Engineer: The starting design is an antibody Fv against a bacterial L-rhamnose mutarotase.

The target is MAESIRKAFVLKLKPDALEQYIHWHDNIWPELQQEIARQGIAEITLFQLDDMVFLHSRVTDAAAWTRLWNSDVHHRWGELMNPLMHYRDDGVVDSRELREIWHFTPAAAS

The Fv is VH: QVQLVQSGAEVKKPGSSVKVSCKASGGTSETNVFSWVRQAPGQGLEWMGWISVFYGTANYAQKFQGRVIITADESSNTAYMELNSLKSEDTAVYYCAKRVYPDPDGDPPGPGGWSIIWGQGTMVTVSS VL: DIVLTQTPLSLPVSLGDQASISCRSSQSIEDFIPPALMHWYLQKPGQSPKLLIYKISNRASGVPDRFSGSGSGTDFTLKISRVEAEDLGVYFCSQDLQYTKWTFGAGTKLELK

Folding the sequences together gives this model.
Amino acid sequence: MAESIRKAFVLKLKPDALEQYIHWHDNIWPELQQEIARQGIAEITLFQLDDMVFLHSRVTDAAAWTRLWNSDVHHRWGELMNPLMHYRDDGVVDSRELREIWHFTPAAAS
Amino acid sequence: QVQLVQSGAEVKKPGSSVKVSCKASGGTSETNVFSWVRQAPGQGLEWMGWISVFYGTANYAQKFQGRVIITADESSNTAYMELNSLKSEDTAVYYCAKRVYPDPDGDPPGPGGWSIIWGQGTMVTVSS
Amino acid sequence: DIVLTQTPLSLPVSLGDQASISCRSSQSIEDFIPPALMHWYLQKPGQSPKLLIYKISNRASGVPDRFSGSGSGTDFTLKISRVEAEDLGVYFCSQDLQYTKWTFGAGTKLELK
């Protein structure tokens, strides 16, 4: 099995933005799905706690997210997503990459 | 092809307010964000804030928080910037700007590709 | 706050010269998630800014191939291989924080000697 890399981020949403955030992901654009796959992002899972969303992904290489973020379809997606984000006092979207500190895969059972 | 057309020049007295409009023709309404930027005579560009027309929500640069109100009318695809309590230092050309993206529908992309389109500018002069 | 420092602020040229303009950011574009976007504009007297280069190195529609952009991290460069009269004006670099904040350099005036 090819080994994959994991990438994770934490994002903060504006108050009352969660329902709209979920709505757009439930209705994700087919073109965006295709671009996610094309750029080598094999899996994305979103977890929510309060105003935070934790994104976990499996990717083929360390540059996969940068390629997706530079795509035209993702720029259009950002026009829907970024207004839902919390902005810090310096005007920057409140998001951070998370450092992987541990990973474990048990041996497969057959 | 997207174009941005702004309202005409204005002369205002200190302490008054100004409201500048920016109408987009062409483009799509679903991902319709307008930014506002000003340029005082002989000076550089200064970002003021932006609005999502779809959500009707605006974010402002901290310098303008409390003095600027940015609104939009989705039905006419028009954004507005209102600046209150005007001072002589607010004399500037006020621009709206907007990103434009390639059409994803499989037609050949037009000449506009990914771009940032600016309105023609609105001169606001604050003098007694 | 993010500061973009352009050098030089004035660049006298003769037509046909090569020209190079530098833009340095106080923070790396990779410090942001997602990374910040870097653009270049040309503003001629009495006109609005016109997009010249987007996302570091991509020419906007209709921009001649004598214009090129490059860079990464904190250091970015705009080059003009052969200056023509229509290229005269003020060049601005810009950092786009994806709808949260736009930051502009002070400008570089490209003018005849």
């Amino acid at each position: 099995m090819a080994e994959s890399i994991r990438k994770a981020f934490v994002l903060k949403l504006k108050p009352d933005a969660l329902e709209q955030y979920i709505h757009w992901h439930d209705n994700i654009w087919p073109e965006l799905q295709q671009e996610i796959a094309r750029q080598g992002i094999a899996e994305i899972t979103l977890f929510q706690l309060d105003d935070m969303v934790f994104l976990h992904s499996r990717v083929t290489d360390a540059a996969a997210w940068t390629r997706l973020w530079n795509s035209d379809v993702h720029h259009r997606w950002g026009e829907l997503m970024n207004p839902l984000m919390h902005y810090r006092d310096d005007g920057v979207v409140d998001s951070r990459e998370l450092r992987e500190i541990w990973h474990f895969t048990p041996a497969a059972a057959s | 092809q997207v174009q941005l057309v702004q309202s005409g020049a204005e002369v205002k007295k200190p302490g008054s307010s100004v409201k500048v409009s920016c109408k987009a023709s062409g483009g799509t309404s679903e991902t319709n964000v307008f930014s506002w930027v000003r340029q005082a005579p002989g000076q550089g560009l200064e970002w003021m804030g932006w609005i999502s027309v779809f959500y009707g929500t605006a974010n402002y640069a901290q310098k303008f928080q409390g003095r600027v109100i940015i609104t939009a009318d989705e039905s006419s695809n028009t954004a507005y910037m209102e600046l209150n309590s005007l001072k002589s230092e607010d004399t500037a050309v006020y621009y709206c700007a907007k990103r434009v993206y390639p059409d994803p529908d499989g037609d050949p992309p037009g000449p506009g590709g990914w771009s940032i389109i600016w309105g023609q500018g609105t001169m606001v002069t604050v003098s007694s | 706050d993010i500061v973009l420092t352009q050098t030089p602020l004035s660049l006298p040229v003769s037509l046909g010269d090569q020209a190079s303009i530098s833009c340095r950011s106080s923070q790396s574009i990779e410090d942001f998630i997602p990374p910040a976007l870097m653009h270049w504009y040309l503003q001629k007297p009495g006109q609005s800014p016109k997009l010249l280069i987007y996302k570091i190195s991509n020419r906007a529609s209709g921009v001649p191939d004598r214009f090129s952009g490059s860079g990464s991290g904190t250091d970015f460069t705009l080059k003009i291989s052969r200056v023509e009269a229509e290229d005269l004006g003020v060049y601005f670099c810009s950092q786009d924080l994806q709808y949260t904040k736009w930051t502009f350099g002070a400008g570089t005036k490209l003018e005849l000697k």

How does it sit?

Analyst: Across a largely helical surface. Heavy Tyr55 lies among the target's Gln20, Trp24, Leu80, Pro83 and Leu84, while heavy Tyr101 covers target His75, Arg76 and Glu79. Light Ile33 reaches target Phe9, Trp69 and the strand from Ser95 to Glu97.

Numbering is sequential along each chain. I call the antibody's residues heavy or light, and all others are the target's. Every structure and effect on binding here is computed from a modelled interface, not measured. Each trial is compared with the reference, the best design so far.

Engineer: Would heavy F54Y hurt how this binder sticks to the target?

Analyst: No, it's predicted to help, and it becomes the reference. Both rings rest against Trp24, and heavy Thr31 now also reaches Arg76. Tyrosine keeps the aromatic contact, but its hydroxyl shows no new hydrogen bond, so the reason for the gain is unclear.

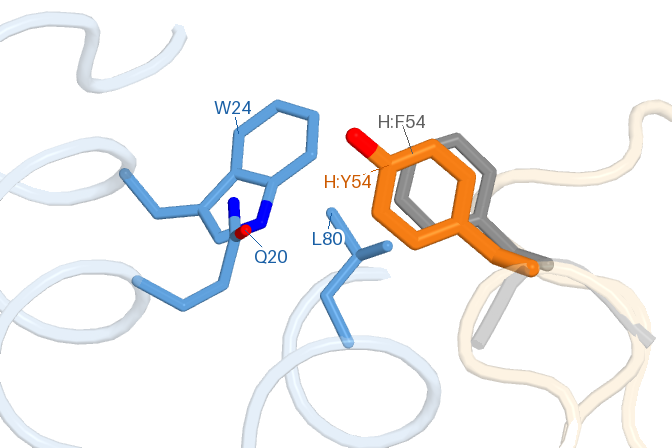
Heavy F54Y beside target Gln20, Trp24 and Leu80, with the old side chain gray, the new one orange and target residues blue. Here and below, any dashes link polar atoms that lie close in one sampled model; the text follows the consensus of the predictions, so the two can differ.

Engineer: Rank heavy T31K, S52D and D103G with light I33Y against the reference. Which is predicted to bind more strongly?

Analyst: The reference, by a wide predicted margin. The variant has no reliable placement on the target. Lysine puts a positive charge near Arg76, aspartate puts a negative one by Pro83, and tyrosine may crowd light Ile33's spot against Phe9 and Trp69. Any of these could contribute.

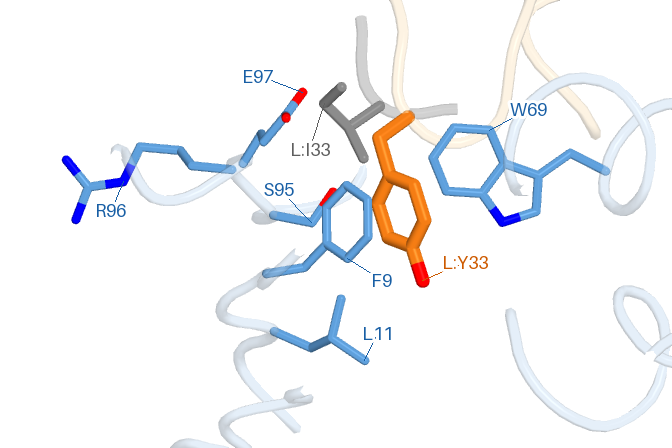
Light I33Y near target Phe9, Trp69, Ser95 and Arg96.

Engineer: Should heavy Y55K and G106F with light F32H and P34I be avoided?

Analyst: Yes, predicted binding drops sharply, and the docking becomes uncertain. Heavy Tyr55 normally covers a mostly nonpolar patch and hydrogen-bonds to Trp24 and the Leu80 backbone, a role lysine seems ill suited to. The light mutations also alter residues touching Val92 and Trp69, so the blame can't be assigned.

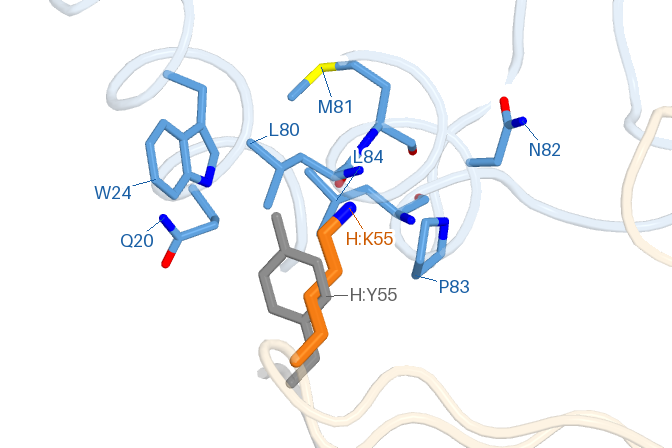
Heavy Y55K, laid onto the earlier design's pose, among target Gln20, Trp24, Leu80, Pro83 and Leu84.

Engineer: I'm curious whether light D96E is expected to leave the target bound more firmly than the reference does.

Analyst: No, far less firmly in the prediction, with no dependable pose. Light Asp96, in CDR-L3, has no lasting contact with the target, and glutamate only lengthens the side chain. The contacts don't explain this.

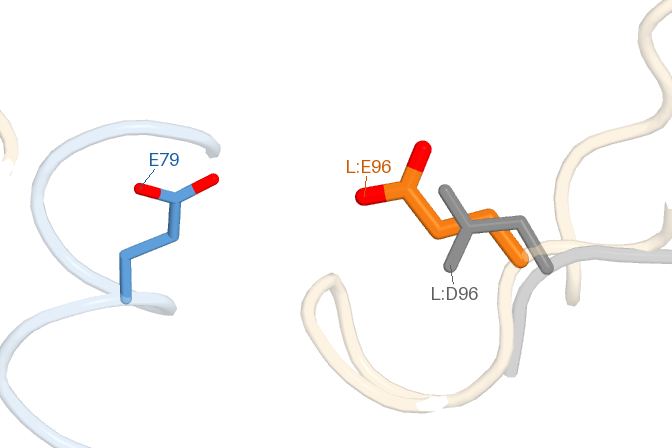
Light D96E with target Glu79.

Engineer: What do heavy T31V, Y101W, G106S and W114F do to binding?

Analyst: They strengthen predicted binding, and all are carried forward. Heavy Trp101 keeps tyrosine's contacts with His75, Arg76 and Glu79, including a hydrogen bond to Glu79, and its broader ring may cover that helix better. Heavy Val31 stays against Trp29 and Glu79, while heavy Ser106 and Phe114 make no consistent contact. This trial alone can't single one out.

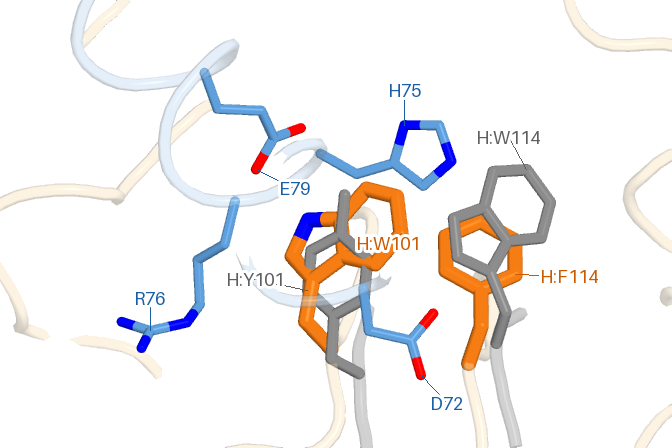
Heavy Y101W and W114F near target Asp72, His75, Arg76 and Glu79.

Engineer: Would heavy E30R with light F32Y, K55R and K101N hurt?

Analyst: Yes, they're predicted to hurt badly. Light Arg55 gains a salt bridge to Asp72 and a hydrogen bond to His75, but gives up lysine's bond to the Asn70 backbone. Light Asn101 loses the bond to the Asp90 backbone, and heavy Trp50 and Asn59 leave Tyr87. The other mutated residues keep their partners. An attractive new salt bridge doesn't guarantee a better interface.

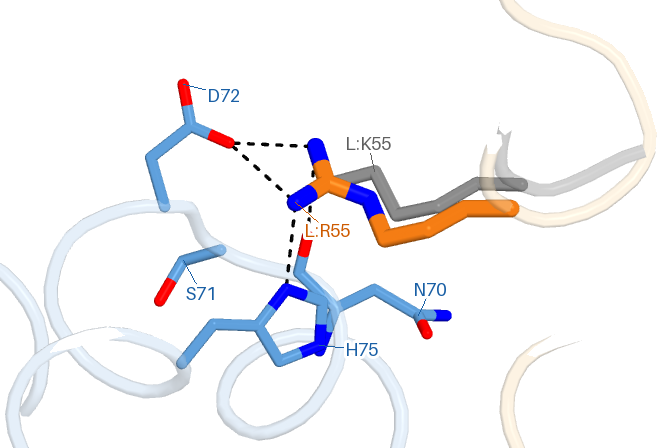
Light K55R beside target Asn70, Ser71, Asp72 and His75.

Engineer: Which ranks higher, heavy Y54F with light I33A, or the reference?

Analyst: The reference is expected to bind much more strongly. Light Ala33 keeps only Trp69, losing Phe9, Arg96, Glu97 and the backbone bond to Ser95. The pose shifts, and light Pro35 comes off Trp69. Isoleucine's bulk probably anchors CDR-L1, although this trial also undoes the favorable heavy F54Y.

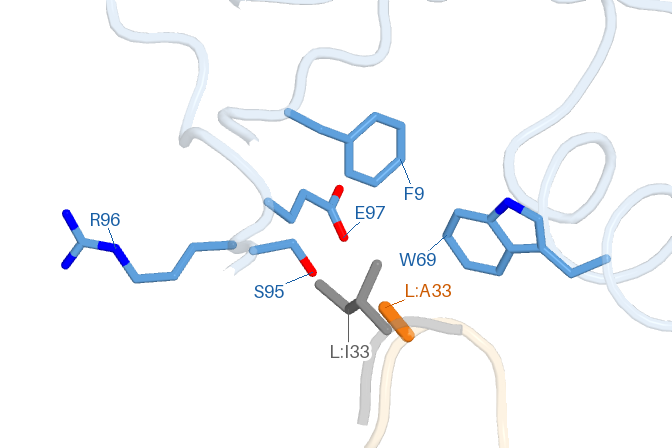
Light I33A near target Phe9, Trp69, Ser95, Arg96 and Glu97.

Engineer: Should heavy W101Y be avoided?

Analyst: Yes, modelled binding falls steeply. This lone reversal shows that the tryptophan matters in the current design. Tyrosine still touches His75, Arg76 and Glu79 and keeps the hydrogen bond, and the only loss is heavy Asn59 against Tyr87. The larger ring may fit better, but the contacts hardly account for so big a drop.

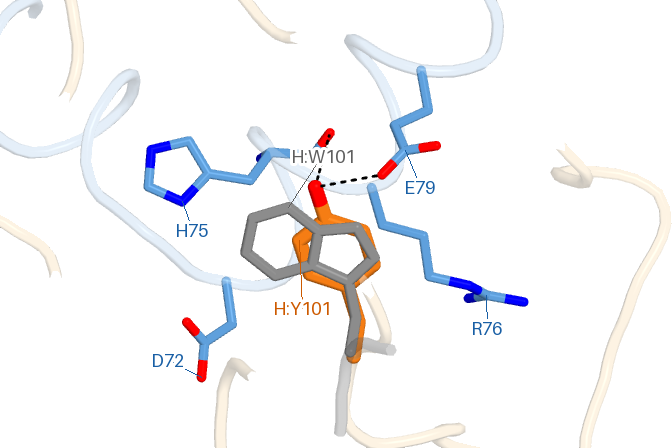
Heavy W101Y against target Asp72, His75, Arg76 and Glu79.

Engineer: Is heavy T57F predicted to leave the target bound more firmly?

Analyst: No, about as firmly by prediction, so the reference stays. Threonine only grazes Pro83, whereas phenylalanine lies against Lys14, Pro83 and Leu84, and heavy Asn59 regains a hydrogen bond to Lys14. Extra contact at this edge of CDR-H2 apparently adds little.

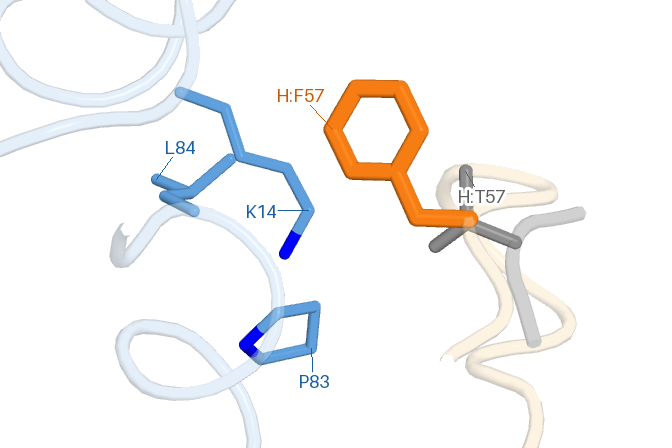
Heavy T57F beside target Lys14, Pro83 and Leu84.

Engineer: What do heavy E30W and Y55I with light P35Y and K55S do?

Analyst: They greatly weaken predicted binding, and no convincing pose emerges. Isoleucine is nonpolar, but can't supply heavy Tyr55's side-chain hydrogen bonding. Serine may be too short to replace light Lys55 at Asn70, and bulky rings arrive beside Trp24 and Trp69. These effects can't be separated.

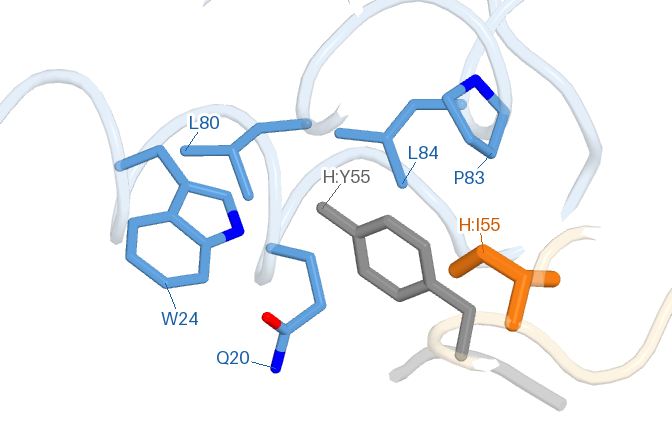
Heavy Y55I among target Gln20, Trp24, Leu80, Pro83 and Leu84.

Engineer: Would light L37A hurt?

Analyst: Yes, it's predicted to hurt. Leucine rests on His75, and alanine no longer reaches it. Heavy Trp101 also loses its hydrogen bond to Glu79, and light Tyr99 leaves Gly78. That suggests the leucine helps seat loops from both chains on this helix.

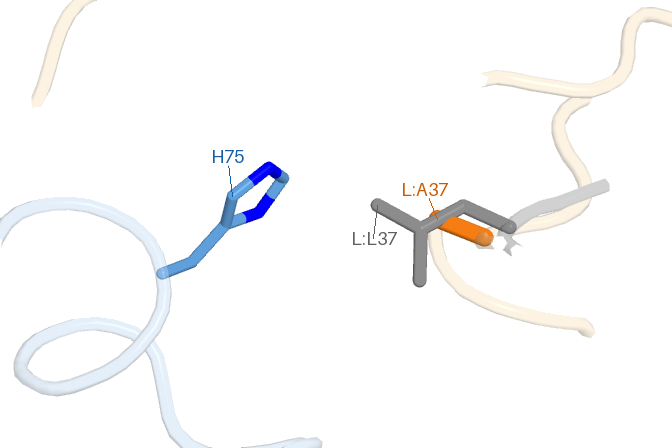
Light L37A beside target His75.

Engineer: Rank heavy Y54R, Y55K and R99Q with light F32Y against the reference.

Analyst: The reference is predicted to bind far more strongly, and the variant's position is unresolved. The aromatic pair beside Trp24 becomes a pair of flexible, positive side chains, and glutamine can't reproduce heavy Arg99's salt bridge to Glu79. Either change could be costly.

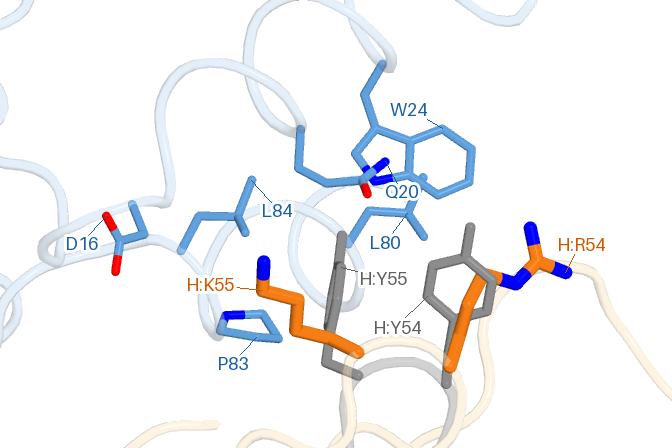
Heavy Y54R and Y55K near target Gln20, Trp24, Leu80 and Pro83.

Engineer: Should light D96E with light Q98S be avoided?

Analyst: No, the pair boosts predicted binding and joins the reference. Light Glu96 hydrogen-bonds to His75, which aspartate doesn't reach. Light Ser98 keeps the backbone bond to Asn82, settles against Val93 and bonds to its backbone. Heavy Arg99 and Phe114 also close on His75, though heavy Trp101 loses its bond to Glu79.

Light D96E fares very poorly alone in the earlier design. The smaller serine may let CDR-L3 accommodate it, but the heavy chain also differs between those trials.

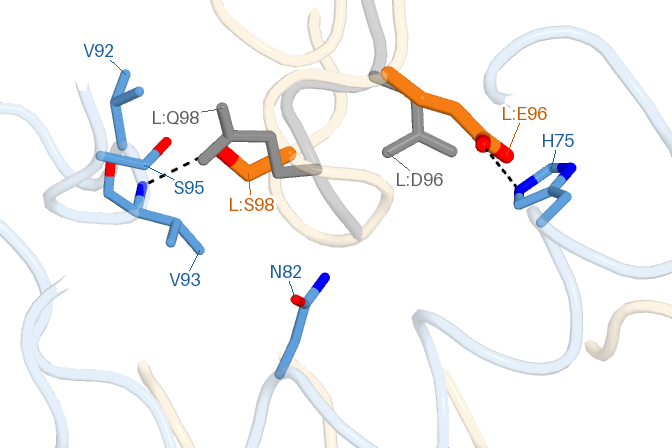
Light D96E and Q98S near target His75, Asn82, Val92 and Val93.

Engineer: I'm curious whether heavy E30I, R99E and D107P with light T100S give a firmer predicted hold.

Analyst: No, the computed hold is much weaker, with no trustworthy pose. Heavy R99E turns Glu79's salt-bridge partner into a like charge, which probably repels it. Isoleucine also can't make heavy Glu30's side-chain hydrogen bonds near Trp29, and proline may reshape CDR-H3, so the cause remains open.

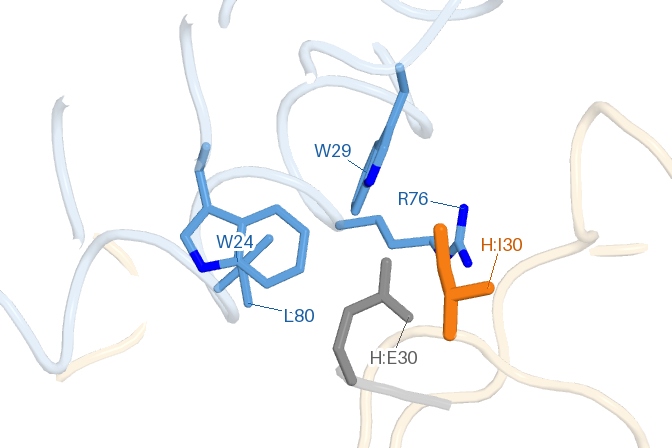
Heavy E30I, laid onto the earlier design's pose, near target Trp24, Trp29, Arg76 and Leu80.

Engineer: What happens with heavy Y55G and W101H plus light K55L and Y99N?

Analyst: Predicted binding weakens drastically, and the Fv finds no clear seat. Both heavy mutations remove ring surface. In this reference, light Lys55 forms a salt bridge with Asp72, and light Tyr99 hydrogen-bonds to His74 and the Trp69 backbone. With so much disturbed together, no single loss can be weighed.

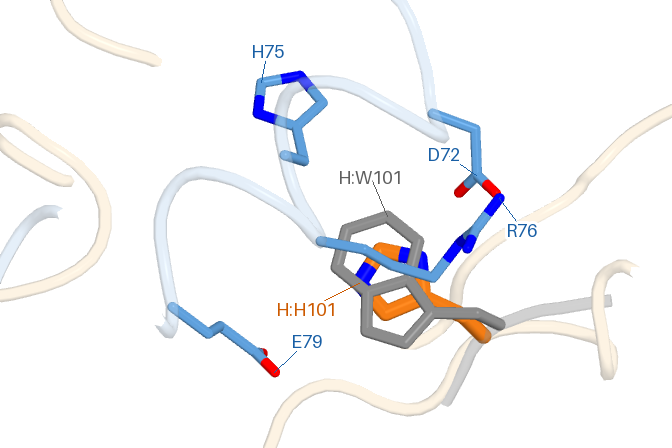
Heavy W101H beside target Asp72, His75, Arg76 and Glu79.

Engineer: Would heavy E30D and Y55W with light L37F and S98L hurt?

Analyst: Yes, they're expected to weaken binding, though the Fv stays docked. Light Phe37 adds contact with Trp69 and Asn70, and light Leu98 with Val92. However, heavy Asp30 loses the hydrogen bond to Trp29, heavy Trp55 the one to Trp24, and light Leu98 the one to the Val93 backbone. Added bulk seemingly doesn't repay those losses.

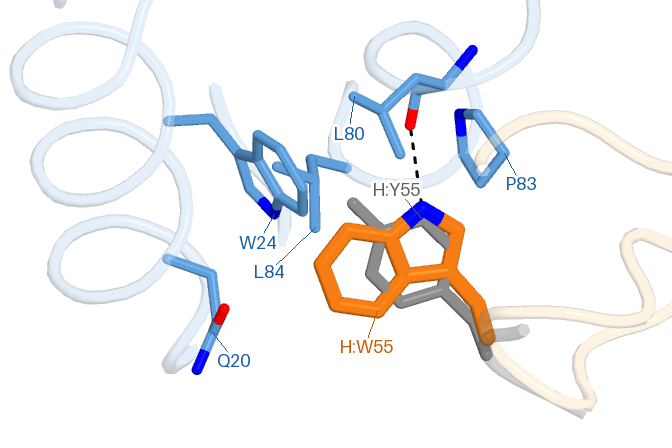
Heavy Y55W among target Gln20, Trp24, Leu80, Pro83 and Leu84.

Engineer: Which is expected to bind more strongly, heavy R99M or the reference?

Analyst: The reference appears far stronger in the prediction. Methionine is long but uncharged, so the salt bridge to Glu79 disappears, and it only brushes His75 and Glu79. Heavy Glu30, heavy Val31 and light Leu37 also slip off Trp24, Arg76 and His75, respectively. The charge pair probably steadies the wider interface, which fits the poor showing of the variants carrying glutamine or glutamate here.

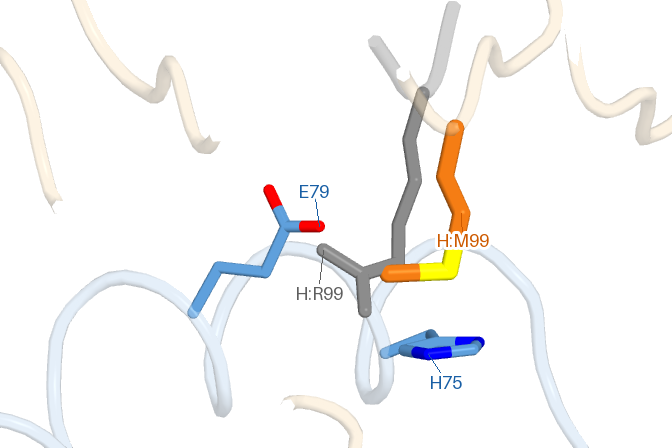
Heavy R99M beside target His75 and Glu79.

Engineer: Which design is best overall?

Analyst: The one carrying heavy T31V, F54Y, Y101W, G106S and W114F with light D96E and Q98S. It is predicted to bind far better than the start, with moderate confidence in its interface.

Its sequence is VH: QVQLVQSGAEVKKPGSSVKVSCKASGGTSEVNVFSWVRQAPGQGLEWMGWISVYYGTANYAQKFQGRVIITADESSNTAYMELNSLKSEDTAVYYCAKRVWPDPDSDPPGPGGFSIIWGQGTMVTVSS VL: DIVLTQTPLSLPVSLGDQASISCRSSQSIEDFIPPALMHWYLQKPGQSPKLLIYKISNRASGVPDRFSGSGSGTDFTLKISRVEAEDLGVYFCSQELSYTKWTFGAGTKLELK

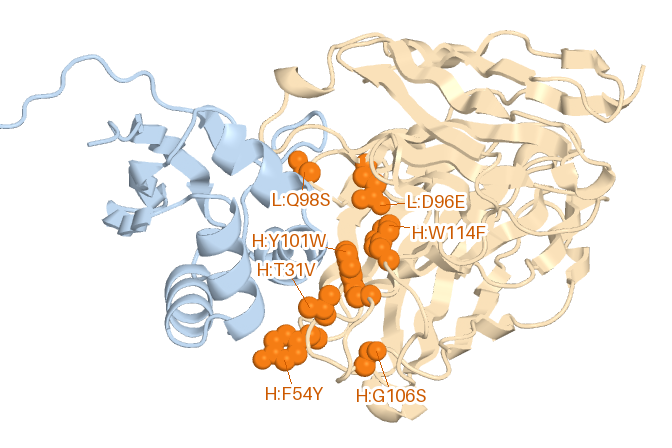
The whole final complex, with the target pale blue, the binder pale orange and side chains that differ from the start as orange spheres.

Engineer: So what does this target want from a binder?

Analyst: The predictions favor a close grip on the helix bearing His75 and Glu79. That means a broad tryptophan ring at heavy 101, a positively charged arginine at heavy 99 and leucine's nonpolar reach at light 37. Tyrosine is preferred to phenylalanine at heavy 54, against Trp24. Single mutations support each of these.

Grouped mutations suggest, less firmly, keeping heavy Tyr55 for both its ring and its hydrogen bonds, a branched nonpolar residue at light 33 by Phe9 and Trp69, and light Lys55 by Asn70 and Asp72. Light Glu96 is favored only in the later design, alongside the small, polar light Ser98.

The predictions argue against removing the charge facing Glu79, shrinking the side chains on that helix, or trading hydrogen bonds for bulk. Extra contact alone, as at heavy 57, brings no expected gain.